# Fitting an antibody to a mixed acidic and hydrophobic surface

This site on a bacterial DUF4437 domain-containing protein mixes acidic side chains and exposed loop backbone with hydrophobic patches. A binder must cover the greasy parts without burying polar groups that have no partner. Ours is an antibody Fv, numbered sequentially along each chain. All structures and effects on binding here are a model's predictions, not measurements.

Target: MKRVVAHTRELEWVDGPYPGVKMKVFPSDIESGTYTILLDVPPGARLEQHDEPLNEVFYILSGTVTIEGKACTEGTYYFTPAGMSHGPFETQEGCLILVTKFSR

Starting antibody: VH: QVQLVESGGGVVQPGRSLRLSCAASGFTFSEYGMHWVRQAPGKGLEWVAIIRWNGSKKYYADSVKGRFTISRDNSKNTLHLQMNSLRAEDTAIYYCARDLMGFAGRGFWAVMAVWGQGTTVTVSS VL: QSVLTQPPSVSEAPRQRVTISCSGSSSNIGGFSVNWYQQFPGKAPKLLIYYDSMRLSGVSDRFSGSKSGTSASLAISGLQSEDEAYYYCAAADSSSNSVVFGGGTKLTVL

The predicted pose of the binder on its target:
């Protein structure tokens, strides 16, 4: 792995893993299984409950998302250990989330 | 160092069964979704099936639904494809492939970053 | 008939630029990222471009991907003889809960 410095302005919005969700992918070592993405989740979106194979951190940069019945706003840190189910995720106004996934 | 090696191909008659295997090494197999993709002689690529990292979800191309079963054994780092009721149109090279980034929880997000060399299945009388 | 439509072949002279198109629908390219694969005869496919425009590590910057609406393109600049291969586009498809490929494009460097 090597040091990476990247500004989000240098990255392109691409289609994310759910319909309507856009993402920016930070440069990462894909073979390590560790990566960081910026998610733009549109108003009214619902992301269904899933297990993830990696440890996952959500950090809410803007907007509000309801995660498993709890309202999460800007500044919220949400960690899910590998293999633990998480979601559903719902947002009325939309939200911007920084997501880092990493191996245990 | 990352490697996928398929096996189990061969020549079989229509209506018979065949089981393909894919041995994985050089990465943590249980963290990735896995695919089967096939290519008929002289034709393009056709996606066949995907299985989630933990095996909890499987999706199939319409052309193989009800006849093929994808499975995995994470303790042995192996992926399998059970092919029943084989038809002439199933004749192809079968590749196993690993997802790119571990988004294996959704069948809609499939990026096949690592491929095996393939194993050939011929269905003829 | 592939779900995604690609020209069967394209050709161009060395050092020139070629573009390979990929047409789909709202259920695939219109809602999901496009990935591009290169395949030499007798070899397994290799991933070149993922998430519409991201190059896999080790892929030359002569290769670029783009998407607009339900169409995507792979551009190859500075064509070299070693670029001769088949090129496939692919995307997820929500209507069939599957992955769909284009029919492939044979690139010939003249």
């Amino acid at each position: 792995m090597k040091r990476v410095v990247a500004h989000t302005r240098e990255l392109e919005w691409v289609d994310g893993p759910y319909p309507g969700v856009k993402m920016k992918v930070f440069p990462s070592d894909i073979e390590s299984g560790t990566y960081t993405i910026l998610l733009d989740v549109p108003p009214g979106a619902r992301l269904e409950q899933h297990d993830e194979p990696l440890n996952e951190v959500f950090y809410i940069l803007s907007g509000t998302v309801t995660i498993e019945g709890k309202a999460c706003t800007e500044g919220t840190y949400y960690f899910t250990p590998a293999g633990m189910s998480h979601g559903p995720f719902e947002t009325q106004e939309g939200c911007l989330i920084l997501v880092t996934k990493f191996s245990r | 160092q990352v490697q996928l090696v398929e096996s189990g191909g061969g020549v079989v008659q229509p209506g018979r069964s065949l089981r393909l295997s894919c041995a994985a090494s050089g990465f943590t197999f249980s963290e990735y979704g896995m695919h089967w993709v096939r290519q008929a002689p002289g034709k393009g690529l056709e996606w066949v099936a995907i299985i989630r990292w933990n095996g909890s979800k499987k999706y199939y191309a319409d052309s193989v639904k009800g006849r093929f079963t994808i499975s995995r054994d994470n303790s042995k780092n192996t992926l399998h494809l059970q092919m029943n009721s084989l038809r002439a149109e199933d004749t192809a090279i079968y590749y196993c492939a690993r997802d790119l980034m571990g988004f294996a929880g959704r069948g809609f997000w499939a990026v096949m970053a690592v491929w095996g060399q393939g194993t050939t299945v011929t269905v003829s009388s | 008939q592939s779900v995604l439509t690609q020209p069967p072949s394209v050709s161009e002279a060395p050092r020139q630029r070629v573009t390979i198109s990929c047409s789909g629908s709202s259920s695939n390219i219109g809602g999901f990222s496009v990935n591009w694969y290169q395949q030499f005869p007798g070899k397994a496919p290799k991933l070149l471009i993922y998430y519409d425009s991201m190059r896999l590590s080790g892929v030359s910057d002569r290769f670029s991907g783009s998407k607009s609406g339900t169409s995507a393109s792979l551009a190859i600049s500075g064509l070299q003889s070693e670029d001769e291969a088949y090129y496939y586009c692919a995307a997820a498809d929500s209507s069939s809960n599957s992955v769909v490929f284009g029919g492939g494009t044979k690139l010939t460097v003249l």

Each design is made from, and compared with, the best so far, called the working design.

## The heavy-chain loops and the light-chain rim

The first design combines heavy-chain L100I with light-chain I29Y. Leu100 rests on target Ile30, while Ile29 only grazes target Asp15. Next to the starting antibody, the variant is predicted to bind about equally well, so neither substitution is kept. Ile100 preserves the hydrophobic contact, as an isomer of leucine plausibly would, and Tyr29 finds no lasting partner.

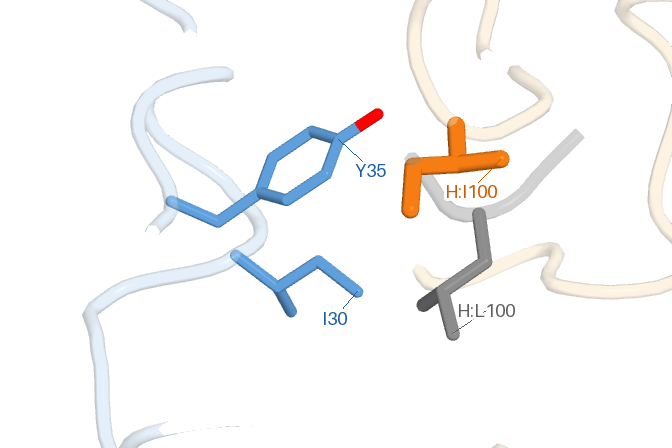
Heavy-chain L100I beside target Ile30 and Tyr35, with the old side chain gray, the new one orange and target residues blue. The close-ups each come from a single predicted structure, whose polar contacts are dashed; the text goes by what most predictions agree on, which may be fewer bonds.

Next come heavy-chain M101Q and light-chain S94Y. Met101 lies against target Tyr35, and Ser94 has no stable contact. With these substitutions, predicted affinity rises, and both enter the working design. Gln101 now meets target Leu54, and Tyr94 covers target Pro19. Aromatic rings pack well on proline, which may explain the gain, but either substitution could be responsible.

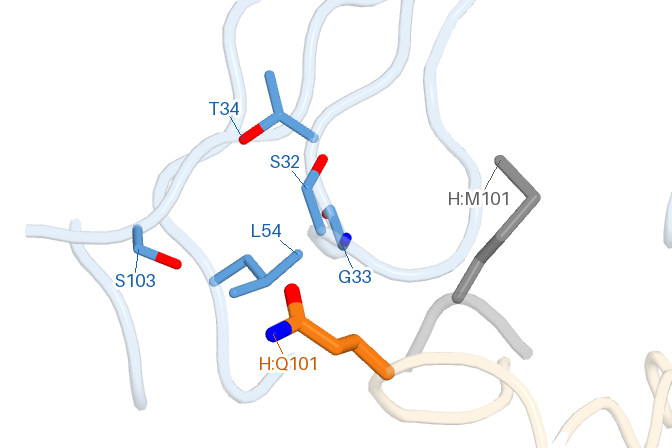
Heavy-chain M101Q near target Ser32, Gly33 and Leu54, with the old binder laid onto the new pose.

Heavy-chain W53F is paired with light-chain M54N. Trp53 spreads across target Asp51, Glu52, Pro53 and Gly83, and Met54 touches target Val25. This variant is expected to bind far less tightly and is dropped. No reliable pose emerges, so its contacts cannot be read. A smaller ring and a polar amide may both give up useful hydrophobic packing.

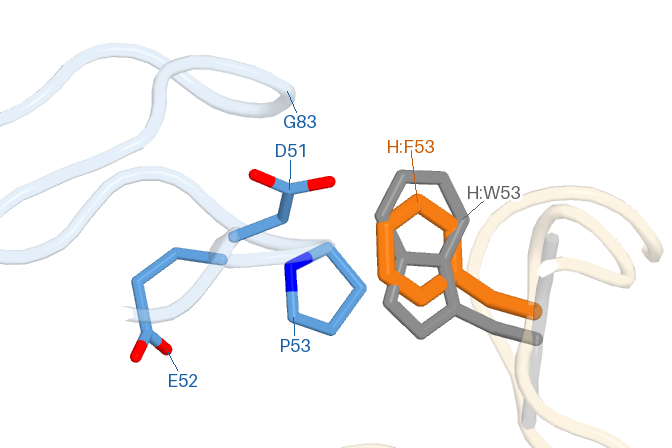
Heavy-chain W53F with target Asp51, Glu52, Pro53 and Gly83.

Light-chain S33I/Y94H replaces the serine that hydrogen-bonds to the backbone of target Asp15 and the tyrosine on target Pro19. Relative to the working design, it is predicted to bind much worse, and is discarded. The model cannot place it confidently. Isoleucine is bulkier than serine and lacks its hydroxyl, while histidine offers proline a smaller face; either could matter.

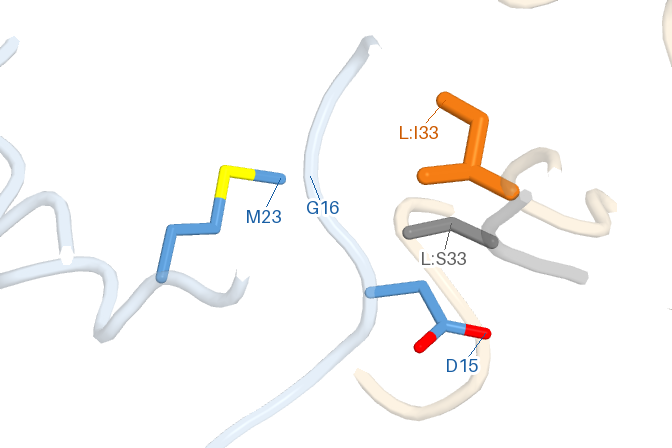
Light-chain S33I with target Asp15, Gly16 and Met23.

In heavy-chain Y32F/G102D, both original residues are peripheral: Tyr32 brushes target Glu31, and Gly102 skims target Glu52 and Pro53. The pair neither helps nor hurts computed binding and is not retained. Both replacements remain marginal, although Asp102 approaches target Lys101, and the backbone of heavy-chain Ala104 gains a hydrogen bond to target Tyr18. Nearby opposite charges do not guarantee a salt bridge.

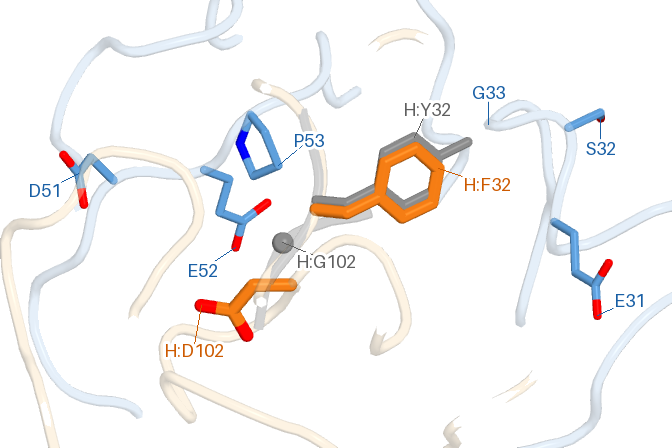
Heavy-chain Y32F/G102D with target Glu31, Ser32, Glu52 and Pro53.

## CDR-L2 and CDR-H3

Heavy-chain G107S comes with light-chain D52E. Gly107 lightly touches target Pro17. Asp52 lies on target Val14 and hydrogen-bonds to the backbone of target Asp15, close to that residue's negative charge. For this variant, predicted affinity falls, and the working design stands. Glu52 keeps the same contacts and the same charge conflict, while Ser107 loses touch with the target. Glycine may allow a loop shape that serine disfavors, though the pairing leaves this uncertain.

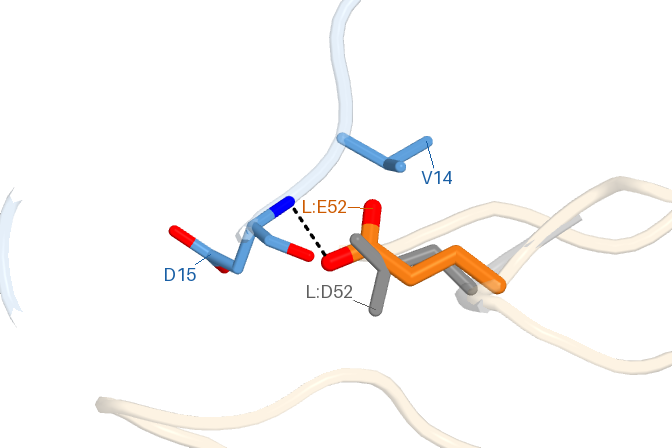
Light-chain D52E beside target Val14 and Asp15.

Heavy-chain A104S and light-chain S53Y alter residues at the edge of contact, Ala104 by target Tyr18 and Glu52, and Ser53 by target Glu12 and Val14. The variant is modelled to bind better and becomes the working design. Ser104 hydrogen-bonds to target Glu52. Tyr53 lies along target Glu12 and Val14 and hydrogen-bonds to the Glu12 backbone. Both plausibly help by supplying hydroxyls to an acceptor-rich surface. CDR-H3 also adjusts: heavy-chain Arg106 forms a backbone hydrogen bond with target Pro17, and heavy-chain Phe108 replaces Trp109 against that proline.

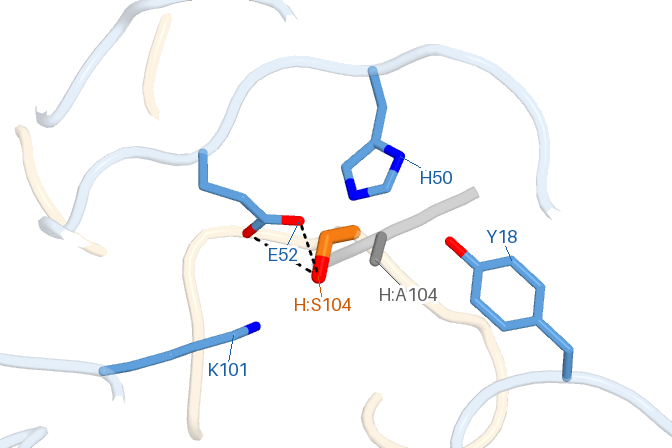
Heavy-chain A104S with target Tyr18, His50, Glu52 and Lys101.

Light-chain S33A/Y53N changes the serine bonded to the target Asp15 backbone and the tyrosine on target Glu12 and Val14. With this pair in place, predicted affinity drops sharply, so it is rejected. Ala33 and Asn53 barely reach those partners, and the hydrogen bonds of heavy-chain Ser104 and Arg106 disappear too. Alanine has no hydroxyl and asparagine lacks tyrosine's reach, so losing these local holds may loosen the wider interface.

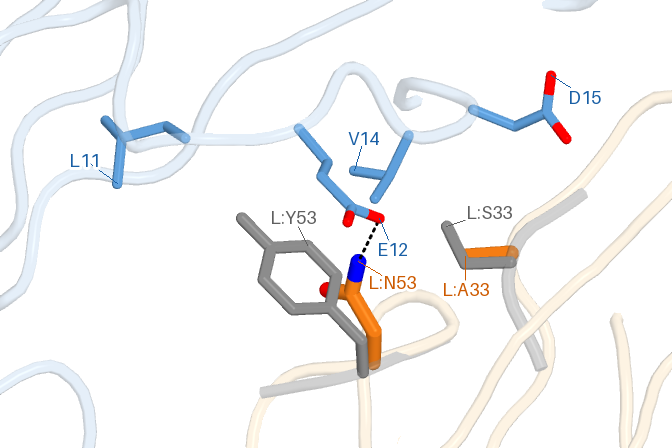
Light-chain S33A/Y53N with target Glu12, Val14 and Asp15.

Heavy-chain F103S/R106I replaces large residues in CDR-H3. By now Phe103 has no persistent contact, and Arg106 holds target Pro17 through backbone alone. The variant is expected to bind more tightly, and both substitutions are carried forward. Ser103 hydrogen-bonds to target Tyr35 and Lys101, while Ile106 preserves the backbone bond. Neighboring heavy-chain residues gain contacts, although heavy-chain Arg52 releases target Asp51. A small hydroxyl probably suits these polar partners better than an idle ring, but Ile106 may also contribute.

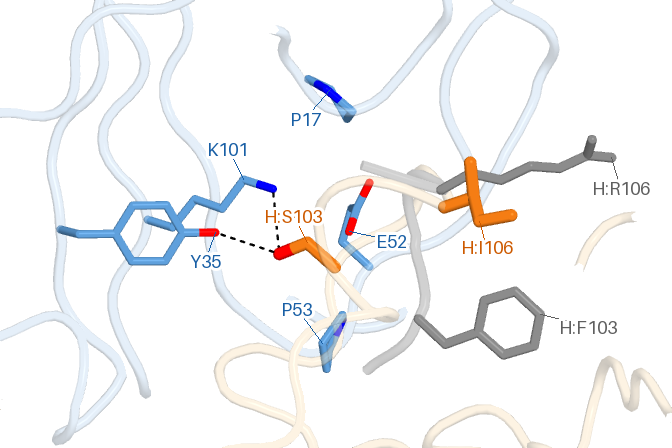
Heavy-chain F103S/R106I with target Pro17, Tyr35 and Lys101, the old binder laid onto the new pose.

## The light-chain face

Light-chain S33P/M54L alters the hydrogen-bond partner of target Asp15 and the methionine on target Val25. Relative to the working design, it is predicted to bind far worse and is set aside. There is no dependable pose to inspect. Leucine is a mild replacement, so suspicion leans toward proline, which removes the hydroxyl and constrains the backbone, though this design cannot separate them.

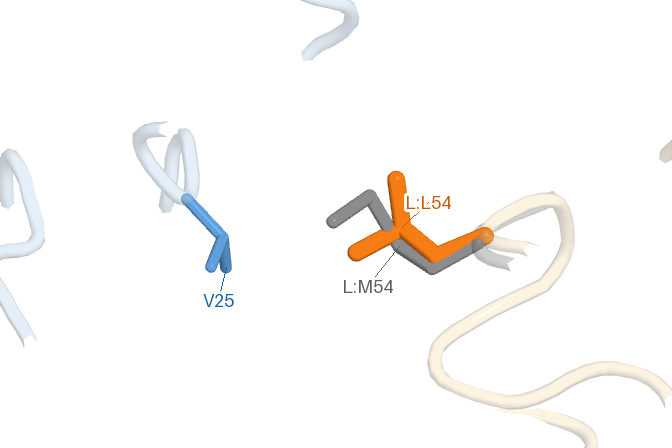
Light-chain M54L beside target Val25, with the variant laid onto the earlier design's pose.

Light-chain F32M/S33K changes neighbors: Phe32 sits on target Tyr18 and Pro19, and Ser33 bonds to the target Asp15 backbone. The substitutions badly hurt computed binding and are not kept. The complex is too uncertain to yield contacts. Lysine might seem a match for aspartate, but the existing bond is to backbone, and a long side chain may not fit. Losing the flat Phe32 ring could also be costly.

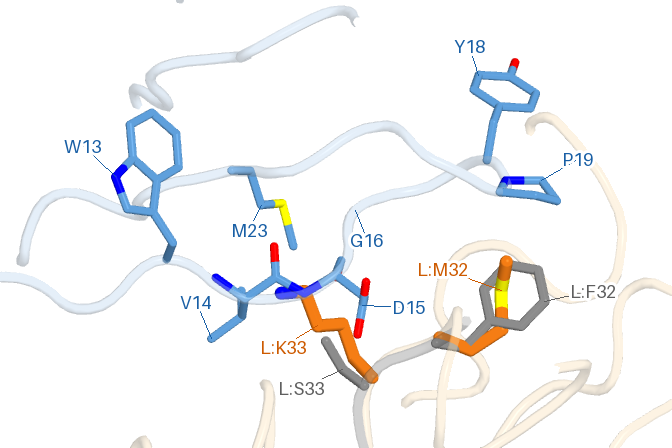
Light-chain F32M/S33K with target Asp15, Tyr18 and Pro19, the variant laid onto the earlier design's pose.

Light-chain Y50H/Y94S removes the tyrosines on target Ile30 and Pro19, respectively. Predicted affinity stays about level, and the working design keeps both tyrosines. His50 makes no stable contact, Ser94 only brushes the proline, and heavy-chain hydrogen bonds reshuffle. Neither ring appears essential at this stage, which cautions against crediting Tyr94 alone for the earlier gain.

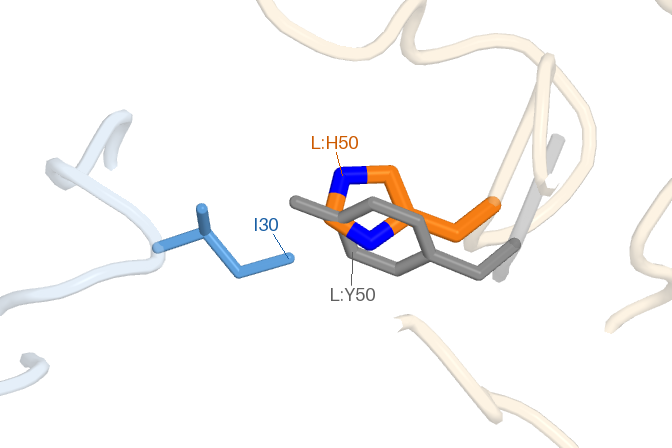
Light-chain Y50H beside target Ile30.

## The periphery and the center of CDR-H3

Heavy-chain R52E accompanies light-chain G31A. Arg52 no longer has a steady partner, and Gly31 just grazes target Asp15. Next to the working design, the variant is predicted to bind better, and both substitutions are adopted. Neither new residue adds a contact. Elsewhere, heavy-chain Glu31 hydrogen-bonds to target Ser103 and heavy-chain Gln101 reaches target Ile30, while other CDR-H3 contacts lapse. These shifts do not clearly explain the gain.

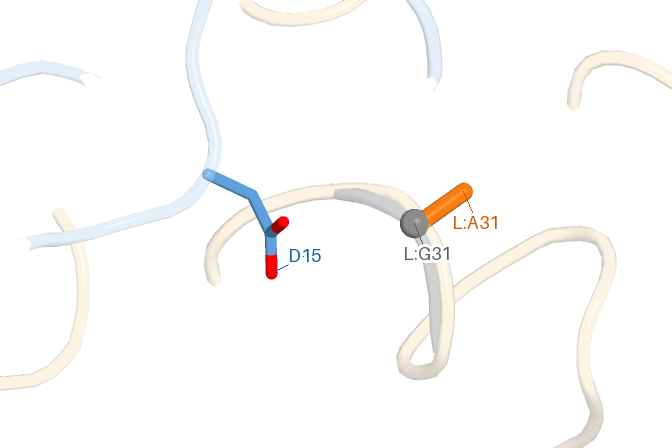
Light-chain G31A beside target Asp15.

Heavy-chain Y32D is joined by light-chain S33D. Tyr32 skims target Glu31, Ser32 and Gly33, and Ser33 now only lightly touches target Asp15. With both aspartates present, expected affinity falls steeply, and the design is dropped. No trustworthy pose is found. Each substitution puts negative charge near an acidic target residue, so repulsion is plausible, as is a poor fit in place of serine.

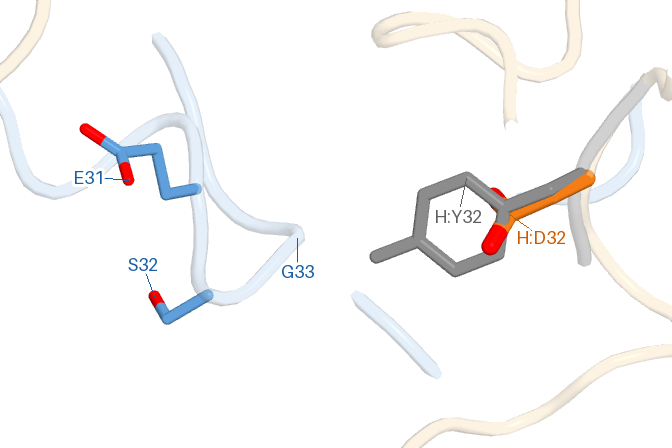
Heavy-chain Y32D with target Glu31, Ser32 and Gly33, the variant laid onto the earlier design's pose.

Heavy-chain Q101L/G102S changes a glutamine that contacts target Ile30 and hydrogen-bonds to target Tyr35, along with a glycine loosely near target Pro53 and Leu54. The variant is modelled to bind about as tightly and is not adopted. Leu101 lies against Ile30 and Tyr35 without the hydrogen bond, and Ser102 meets Leu54. Packing may offset the lost bond, or the bond may be worth little.

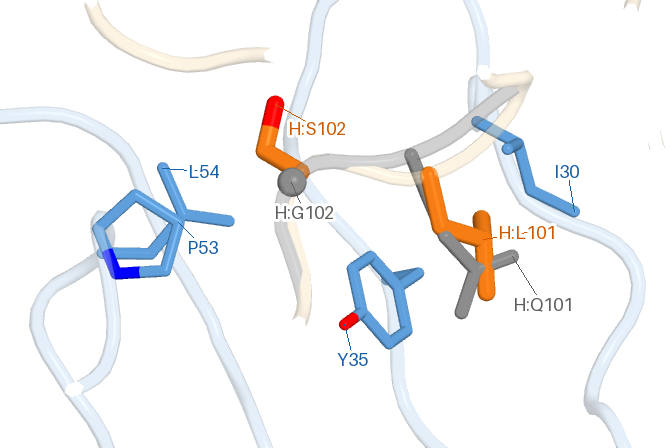
Heavy-chain Q101L/G102S with target Ile30, Tyr35, Pro53 and Leu54.

Heavy-chain Y32V/G107F replaces the tyrosine skimming target Glu31 and the glycine whose backbone now hydrogen-bonds with target Pro17. It is predicted to bind worse, so the working design stands. Neither replacement holds a contact, and heavy-chain Ser103 and Ile106 lose their hydrogen bonds to target Tyr35 and Pro17, respectively. As with G107S, a side chain here may disturb the loop's approach, although Val32 could share the blame.

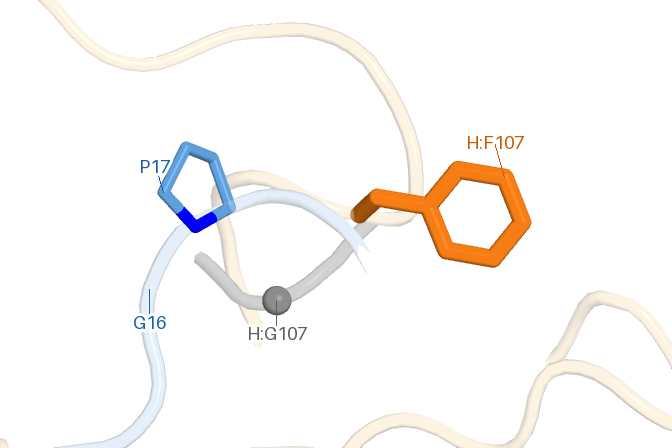
Heavy-chain G107F with target Gly16 and Pro17.

## The whole interface

The best design carries heavy-chain R52E/M101Q/F103S/A104S/R106I and light-chain G31A/S53Y/S94Y. It has a confident modelled interface and is predicted to bind far better than the starting antibody.

Final antibody: VH: QVQLVESGGGVVQPGRSLRLSCAASGFTFSEYGMHWVRQAPGKGLEWVAIIEWNGSKKYYADSVKGRFTISRDNSKNTLHLQMNSLRAEDTAIYYCARDLQGSSGIGFWAVMAVWGQGTTVTVSS VL: QSVLTQPPSVSEAPRQRVTISCSGSSSNIGAFSVNWYQQFPGKAPKLLIYYDYMRLSGVSDRFSGSKSGTSASLAISGLQSEDEAYYYCAAADYSSNSVVFGGGTKLTVL

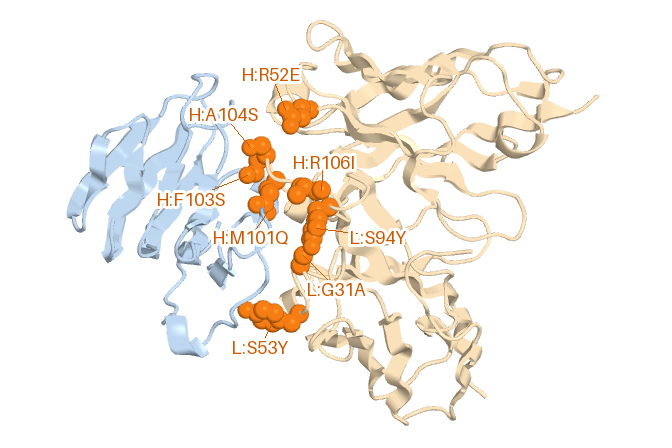
The final complex, with the target pale blue, the binder pale orange and side chains that differ from the start as orange spheres.

Because substitutions came in pairs, individual preferences remain inferences. The predictions favor small hydroxyl residues at heavy-chain 103 and 104, facing target Tyr35, Lys101 and Glu52, and glycine at heavy-chain 107, where the loop backbone meets target Pro17. Heavy-chain 100 and 101 are more forgiving, accepting similarly sized side chains that cover target Ile30 and Tyr35.

Around this center, they favor broad rings: heavy-chain Trp53 over target Asp51 to Pro53, light-chain Phe32 on target Tyr18 and Pro19, and light-chain Tyr53 along target Glu12 and Val14. Light-chain Tyr51 and Met54 cover target Val25, and light-chain Lys67 pairs with target Asp15, though Tyr51 and Lys67 were never varied.

Above all, the predictions favor keeping light-chain Ser33. Its final contact is slight, yet every design replacing it, whether with a hydrophobic, rigid or charged residue, is predicted to bind far worse. They also argue against shrinking those broad rings, adding a side chain at heavy-chain 107, or placing new carboxylates beside target Asp15 and Glu31.